Substitutions in a minibinder against a HamA domain protein

The target is the anti-bacteriophage protein A/HamA C-terminal domain-containing protein.

Target sequence: MPWTSEHTKWLIDTGERLKTADGKEVEVWEFRHEKDEAVLSAWAKHFRNHYCLDAEIDFLRGKRPRPDYLDNIKFPCKTSKLGPGIRAGDFGEILVSDYLQWLLGYWVPRVRWSSKVVRDESPKGSDVIGFRFHKKDGDASTKDVLFVFESKTKFSASKINRLQDAINDSAKDHIRIDESLNFIKQKLFEKKEIEQAQRIERFQSPVDMPYKETYGAAAIISDECFDADELASADCQKIPKSAKSKEVFPHPNGDSLVLLVIKGPGMMDLVHELYRRAADEA

Starting minibinder sequence: GITEEDLEKLLNIAEDDMLEEMVKLREKYADSKDKEELRRQVAKAQREFEKTRKEIIDIYAKQ

Predicted complex (target, then binder):
């Protein structure tokens, strides 16, 4: 399996905690990335395998060289109208997936980014879904956890509070849990991961086999765009009912909501370099 | 032409409309034992959202 975690050593909990306008704590982490060739190459391999497995690329690429197939067929375009934003978003989702898996100990199925039909599109459904089984043998327990994490990225200057945007998206995730679980199970089955697909079934009978639901909202922000006062203006009690409405409501899962900011220097340049390395080294 | 901010708003409206329909469907079938009809109606709402989303993205990309 191409999955590696060395780059997660660069995720550092600063110990700083912001407070939202409604008094919730926001964890502040840094992504202290370095020019370490071995870690960058392992990370790039890990990263590209979210889009196309190394074991499958030679069948799928046909006559195209591997870098060309990845850069021009699978990866969001560096220079199109939509591509750079999609690159940033996908990067943020994958980084939060890595955080959940290796820093918090969740199982995070990596089926979302390879399922795109159009490369300059966001993947469908909730951003990051993680699972934790309390018992070592995987038998159902009421202490099992489903963790649904939304992320937004801010790698260029704007006045948009991306933490608030992630909170707003997180407030909607409970509506579509059944559909999200079915999507993951279906994609795992299509990949012939039958045992993994069967593990999803534990979470598909919540009345008969209850579990804990935890929600998360993350903003991944380039240091150059970081504004603690802006982020602290986020409010989990003021979720818009819809994009058309001035009516607000409290986050329905606010008691189990984790708020996270990850900041780091030069994040957009890092994103583009990661995609370049992932393609070139394939 | 629409701006990138307009694109984000339009996509959010389309998704919110789908989610509102899903909530209404679950309320309508809350006491029903016919779970297959609920699932069929939810799938229909999702397909309509995907159609609308593609139309919005196509308009933006072609300008």
């Amino acid at each position: 399996m191409p999955w590696t975690s060395e780059h997660t050593k660069w995720l550092i909990d600063t110990g700083e905690r912001l407070k939202t306008a409604d008094g919730k704590e926001v964890e502040v982490w840094e992504f202290r990335h370095e020019k370490d060739e071995a870690v960058l190459s392992a990370w790039a391999k890990h990263f590209r395998n979210h889009y196309c497995l190394d074991a499958e690329i030679d069948f799928l690429r046909g006559k195209r060289p591997r870098p060309d197939y990845l850069d021009n067929i699978k990866f969001p375009c560096k220079t199109s109208k939509l591509g750079p934003g999609i690159r940033a978003g996908d990067f943020g989702e994958i980084l939060v997936s890595d955080y959940l898996q290796w820093l918090l100990g969740y199982w995070v199925p990596r089926v979302r980014w390879s399922s795109k039909v159009v490369r300059d599109e966001s993947p469908k459904g909730s951003d990051v879904i993680g699972f934790r089984f309390h018992k070592k043998d995987g038998d159902a327990s009421t202490k099992d956890v489903l963790f649904v994490f939304e992320s937004k990225t801010k790698f260029s200057a704007s006045k948009i509070n991306r933490l608030q945007d992630a909170i707003n998206d997180s407030a909607k995730d409970h509506i579509r849990i059944d559909e999200s679980l079915n999507f993951i199970k279906q994609k795992l089955f299509e990949k012939k991961e039958i045992e993994q697909a069967q593990r999803i079934e534990r979470f598909q009978s919540p009345v008969d086999m209850p579990y804990k639901e935890t929600y998360g909202a993350a903003a991944i922000i380039s240091d150059e765009c970081f504004d603690a006062d802006e982020l602290a203006s986020a409010d989990c009690q003021k979720i818009p009912k819809s994009a058309k409405s001035k009516e607000v409501f409290p986050h329905p899962n606010g008691d189990s909501l984790v708020l996270l900011v990850i900041k780091g220097p030069g994040m957009m340049d890092l994103v583009h370099e990661l995609y370049r390395r992932a393609a070139d080294e394939a | 032409g629409i701006t990138e901010e307009d694109l984000e708003k339009l996509l959010n409206i389309a998704e919110d409309d789908m989610l509102e329909e899903m909530v209404k469907l679950r309320e309508k079938y809350a006491d029903s034992k016919d779970k297959e009809e609920l699932r069929r109606q939810v799938a229909k709402a999702q397909r309509e959202f995907e159609k609308t989303r593609k139309e919005i993205i196509d308009i933006y990309a072609k300008q």

Every structure and outcome described here is a computed prediction, and none comes from a binding measurement.

1. The starting design serves as the first baseline, the best design so far against which a mutant is compared. I13H changes a residue in helix 1 of the binder that rests against target K244. The mutant ranks worse, and its position on the target cannot be modelled reliably. Isoleucine probably suits the hydrocarbon stem of the lysine better than the more polar histidine ring does.

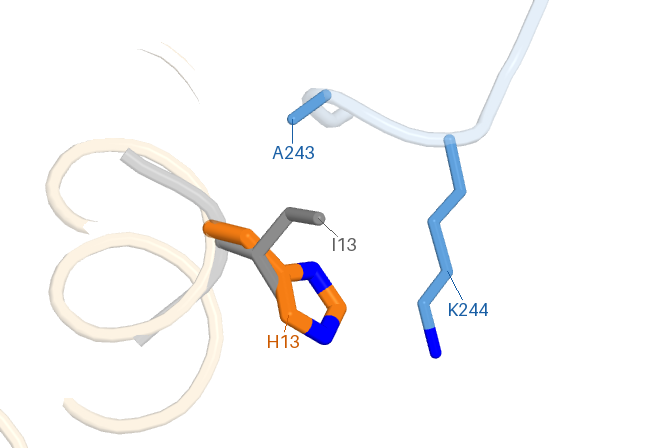
I13H beside target A243 and K244, with the old side chain in gray, the new one in orange and target residues in blue. Here and below, any dashes link polar atoms that lie close in one sampled model; the discussion ignores those that don't recur across predictions.

2. Y60Q alters the far end of helix 2, where the binder's tyrosine lies against target K81 and L82 and makes a backbone hydrogen bond to K81. This substitution ranks far worse and yields no dependable model of the complex. Glutamine has the same backbone groups, so the likelier loss is the broad aromatic surface that covers the two target side chains.

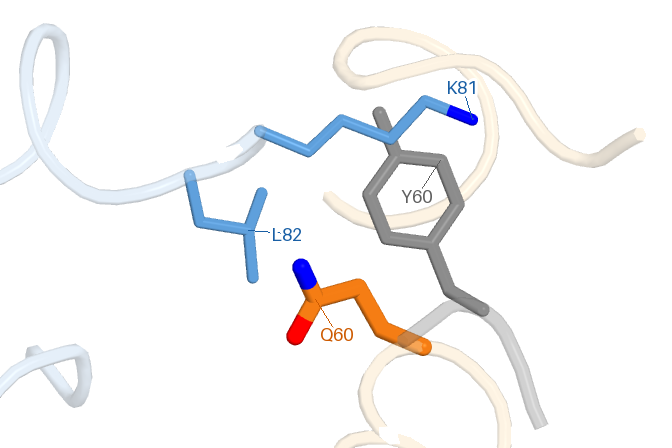
Y60Q shown with target K81 and L82.

3. In helix 1, binder D16 forms a salt bridge with target K172, touches S242 and hydrogen-bonds to the backbone of A243. With D16A, the design ranks far worse. No bound arrangement is predicted with confidence, but a methyl group can neither pair with a charge nor accept a hydrogen bond, which suggests that the carboxylate matters as a link between a target helix and a neighbouring loop.

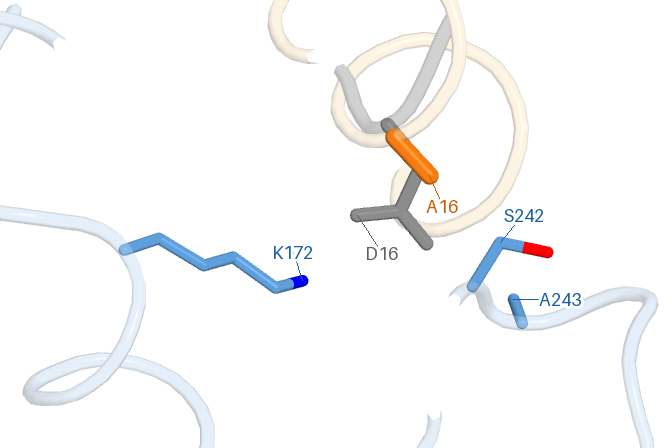
D16A laid onto the baseline pose, with target K172, S242 and A243.

4. E50Q removes the charge from a helix 2 glutamate that lies alongside target K124 and forms a salt bridge with it. The result ranks worse than the starting design, and its placement is uncertain. Since glutamine is nearly the same size and shape as glutamate, the missing negative charge is the most plausible cause.

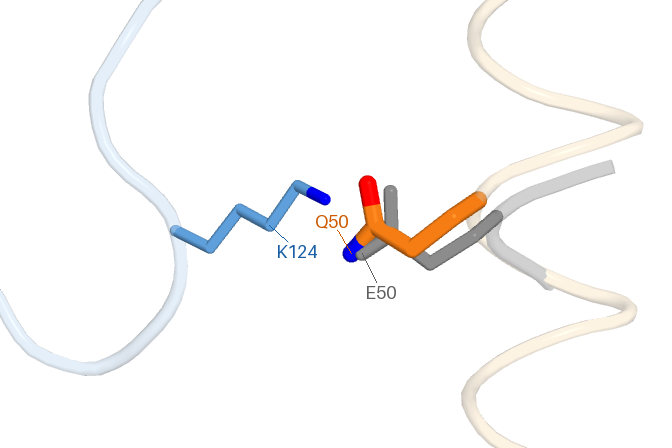
E50Q next to target K124.

5. Binder A61, near the end of helix 2, only grazes target K81. The mutant A61L ranks better and becomes the baseline. The leucine reaches both K81 and L82, the same target pair that binder Y60 contacts. Its larger side chain probably extends a small hydrophobic patch, burying parts of the target leucine and the lysine stem that alanine is too short to cover.

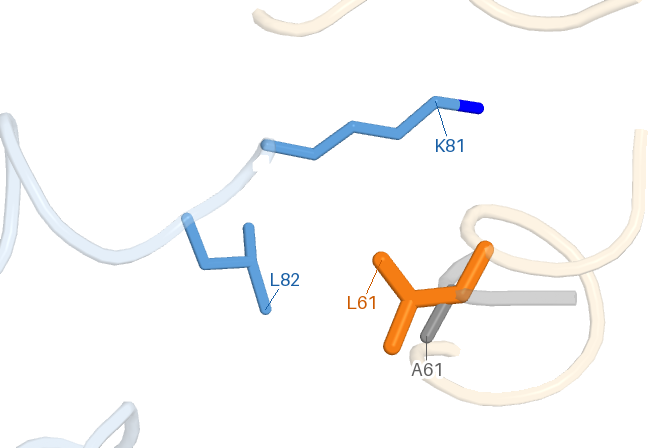
A61L with target K81 and L82.

6. On the baseline that now carries L61, Y60E puts an acid in place of the helix 2 tyrosine, which still rests on target K81 and L82. It ranks far worse, with no reliable pose. Although a lysine is close by, the chance of a charge pair evidently does not compensate. As with glutamine, the result points to a need for a large, mostly nonpolar surface here.

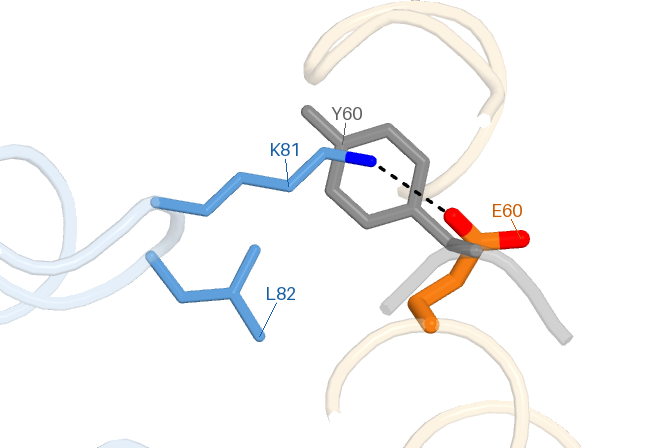
Y60E beside target K81 and L82.

7. R26V replaces a helix 1 arginine that hydrogen-bonds to the backbone of target I175 and forms salt bridges with D178 and E179. The valine mutant ranks far worse and cannot be placed on the target with confidence. A short, uncharged side chain can supply none of these interactions, which probably accounts for the decline. Valine's branching close to the backbone may also suit the helix poorly.

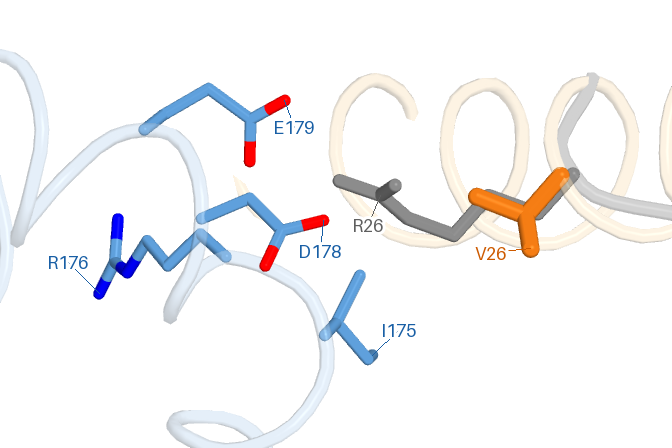
R26V superimposed on the baseline pose, with target I175, R176, D178 and E179.

8. The binder ends in Q63, a loop residue that makes only marginal contact with target K81 in the current baseline. Q63F ranks worse. The phenylalanine makes a backbone hydrogen bond to K81, but such a bond does not require an aromatic ring. The contacts do not explain the decline, though a hydrophobic ring left exposed at the chain end is one possibility.

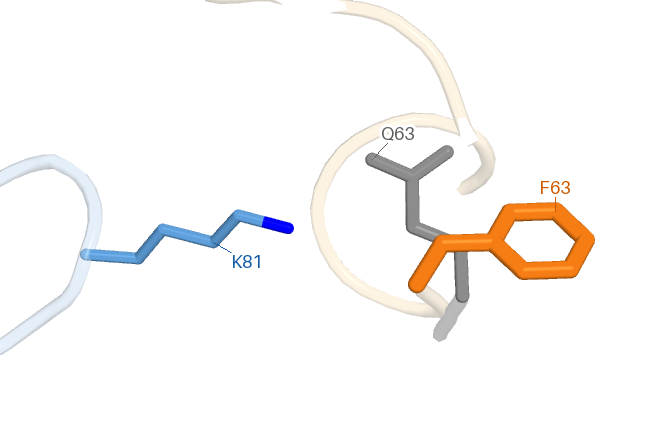
Q63F near target K81.

9. L61K revisits the helix 2 leucine that sits against target K81 and L82. Lysine ranks worse, so leucine is retained. The new side chain keeps the contact with L82 but loses the one with K81, perhaps because the two positive charges avoid each other. Taken with the alanine comparison, this suggests that the position benefits from a side chain that is both sizeable and nonpolar.

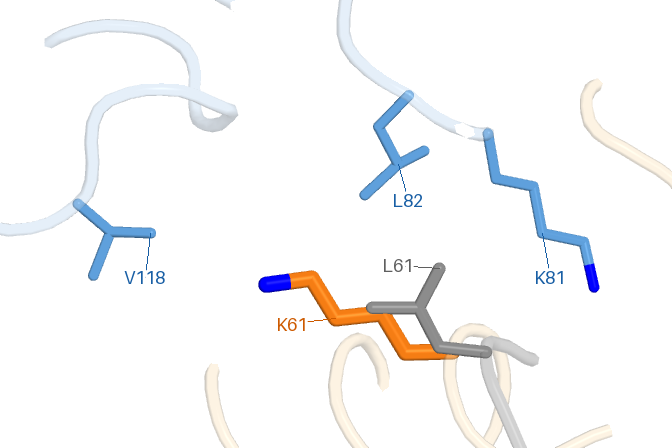
L61K with target K81, L82 and V118.

10. D31S falls in the loop between the binder's helices, where the aspartate has no persistent contact with the target. The mutant ranks about the same and is not carried forward. Serine makes no lasting contact either. Both residues are small, polar and common in turns, so the loop presumably accommodates one as readily as the other.

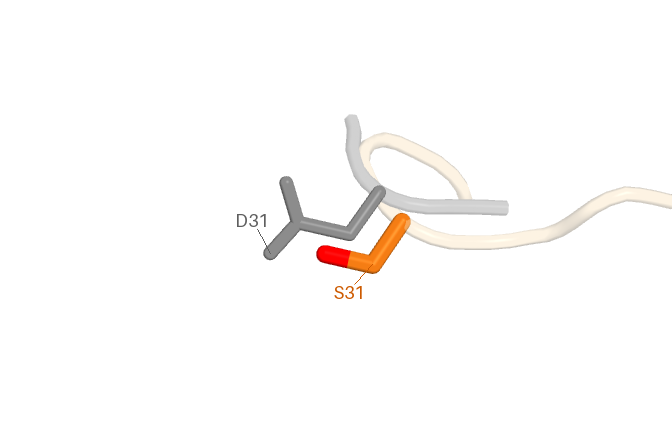
D31S, with no target residue near enough to be drawn.

11. In helix 1, binder N12 just brushes target A243, and N12D gives it a negative charge with little change of shape. The ranking is essentially unchanged, and the baseline keeps asparagine. Aspartate makes the same glancing contact and gains no salt bridge, which suggests that an added acid brings little unless it meets a positive partner.

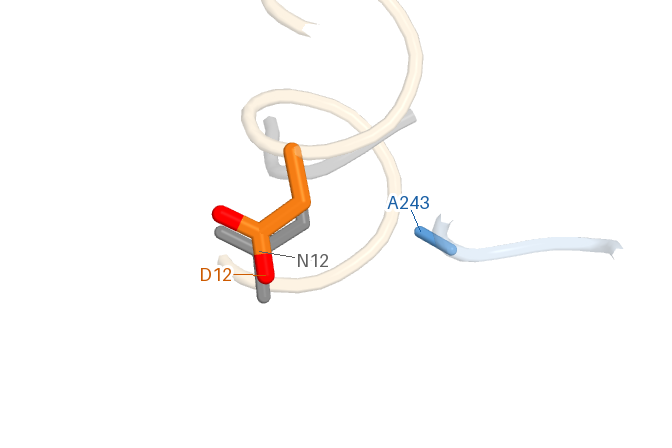
N12D beside target A243.

12. R53L exchanges a helix 2 arginine that both leans on target E121 and forms a salt bridge with it. This mutant ranks far worse. Leucine finds no stable target contact, and the salt bridge between binder D17 and target K244 also disappears. Because D17 lies on the other helix, the arginine may help to hold the whole binder in position as well as providing a local charge pair.

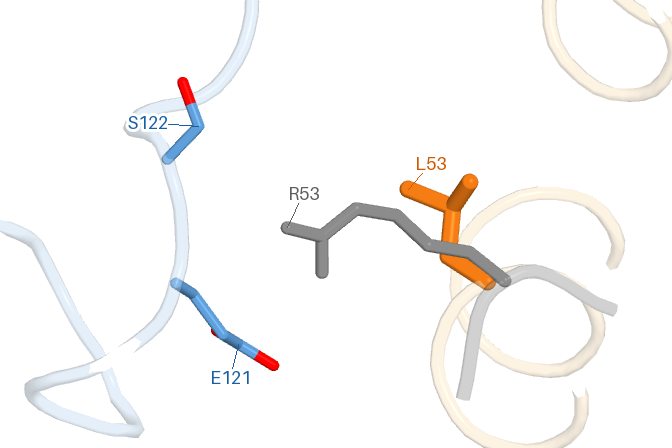
R53L with target E121 and S122.

13. D16Y returns to the helix 1 aspartate that pairs with target K172, contacts S242 and hydrogen-bonds to the A243 backbone. Tyrosine ranks far worse, leaving no trustworthy pose. The ring may crowd the site, but bulk cannot explain why alanine also fares so poorly. Loss of the carboxylate is the simplest reading of both mutants.

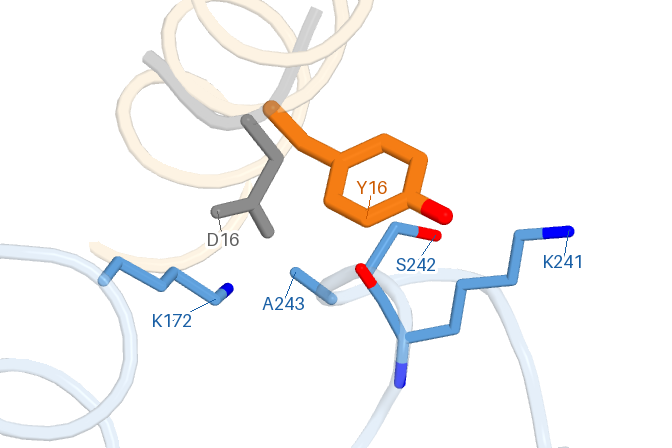
D16Y laid onto the baseline pose, with target K172, K241, S242 and A243.

14. Early in helix 1, binder E8 forms a salt bridge with target R162 while lying close to the like charge of target D165. Neutralizing it with E8Q gives a design that ranks worse. The glutamine holds no consistent contact with the target. The attraction to the arginine therefore appears to be worth more than any relief from repulsion by the aspartate.

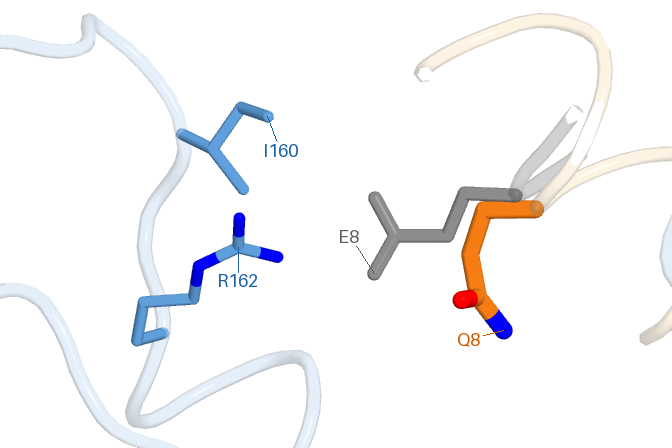
E8Q shown with target I160 and R162.

15. I57H changes a helix 2 residue that lightly touches target L82 and E121. It ranks worse than the baseline, even though the histidine settles against L82. The contacts alone do not account for this. Partly burying a polar ring may carry a cost, or isoleucine may give better support to the binder's own fold.

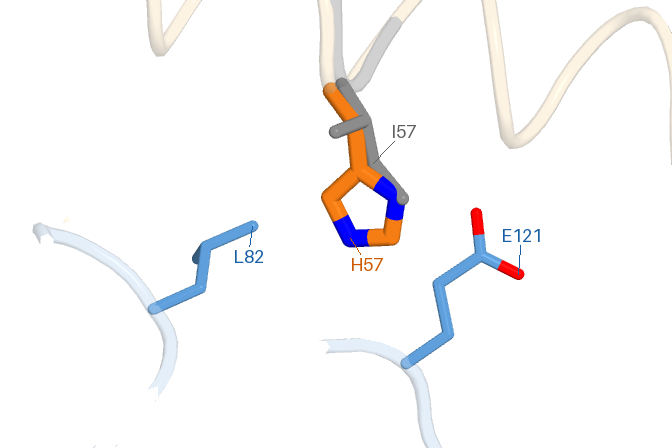
I57H with target L82 and E121.

16. R26K places lysine at the helix 1 position where arginine hydrogen-bonds to the target I175 backbone and pairs with D178 and E179. The mutant ranks better and is adopted as the baseline. Lysine retains the hydrogen bond and the salt bridge to E179, but not the bridge to D178. Set beside the valine result, this suggests that a long, positive side chain matters and that the D178 pairing is dispensable. Why lysine surpasses arginine is not evident from the contacts.

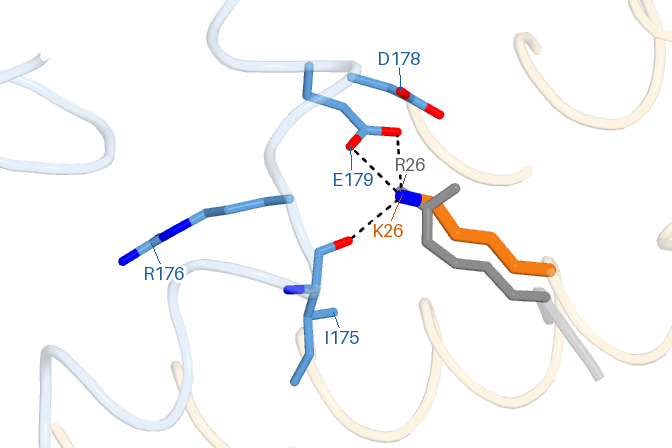
R26K with target I175, R176, D178 and E179.

The best design overall carries A61L+R26K. It ranks far better than the starting design, and its interface is predicted with confidence.

Final sequence: GITEEDLEKLLNIAEDDMLEEMVKLKEKYADSKDKEELRRQVAKAQREFEKTRKEIIDIYLKQ

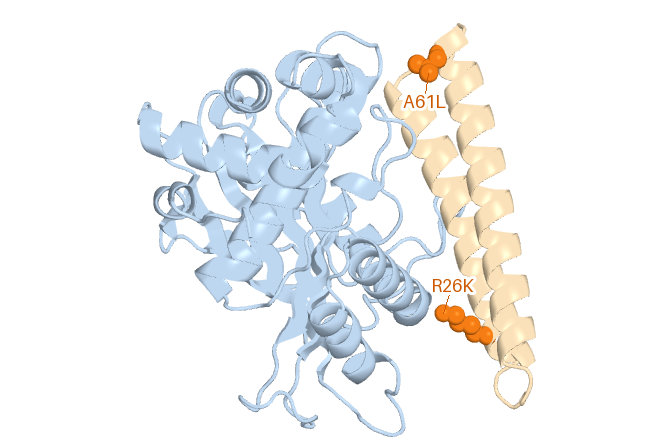
The whole final complex, with the target in pale blue, the binder in pale orange and the side chains that differ from the start as orange spheres.

The predictions favor a binder that meets this target's charged residues with well-placed opposite charges. On helix 1, that means aspartate at position 16 for target K172 and the A243 backbone, glutamate at 8 for target R162, and a long basic residue at 26, preferably lysine, for target E179 and the I175 backbone. On helix 2, it means arginine at 53 for target E121. Glutamate is also preferred to glutamine at 50, although in the final model it rests against target K124 without a salt bridge. Binder E15 and D17 pair with target R176 and K244 respectively, but no mutant tests them.

Largely nonpolar contacts complete the modelled interface. Tyrosine at 60 and leucine at 61 are favored over target K81 and L82, and isoleucine is preferred to histidine both at 13, against target A243 and K244, and at 57, against target E121. Binder L19, M22, V23 and V42, also untested, cover the helical target surface formed by K172, I175, R176 and E179.

The predictions weigh most heavily against removing the charge at binder positions 16, 26 or 53 and against trading the ring at 60 for a smaller polar side chain. They also disfavor lysine at 61 and phenylalanine at 63, and they are indifferent to the mild changes tried at 12 and 31. What they favor is keeping the central charge pairs while adding nonpolar bulk where it can reach the target's K81 and L82.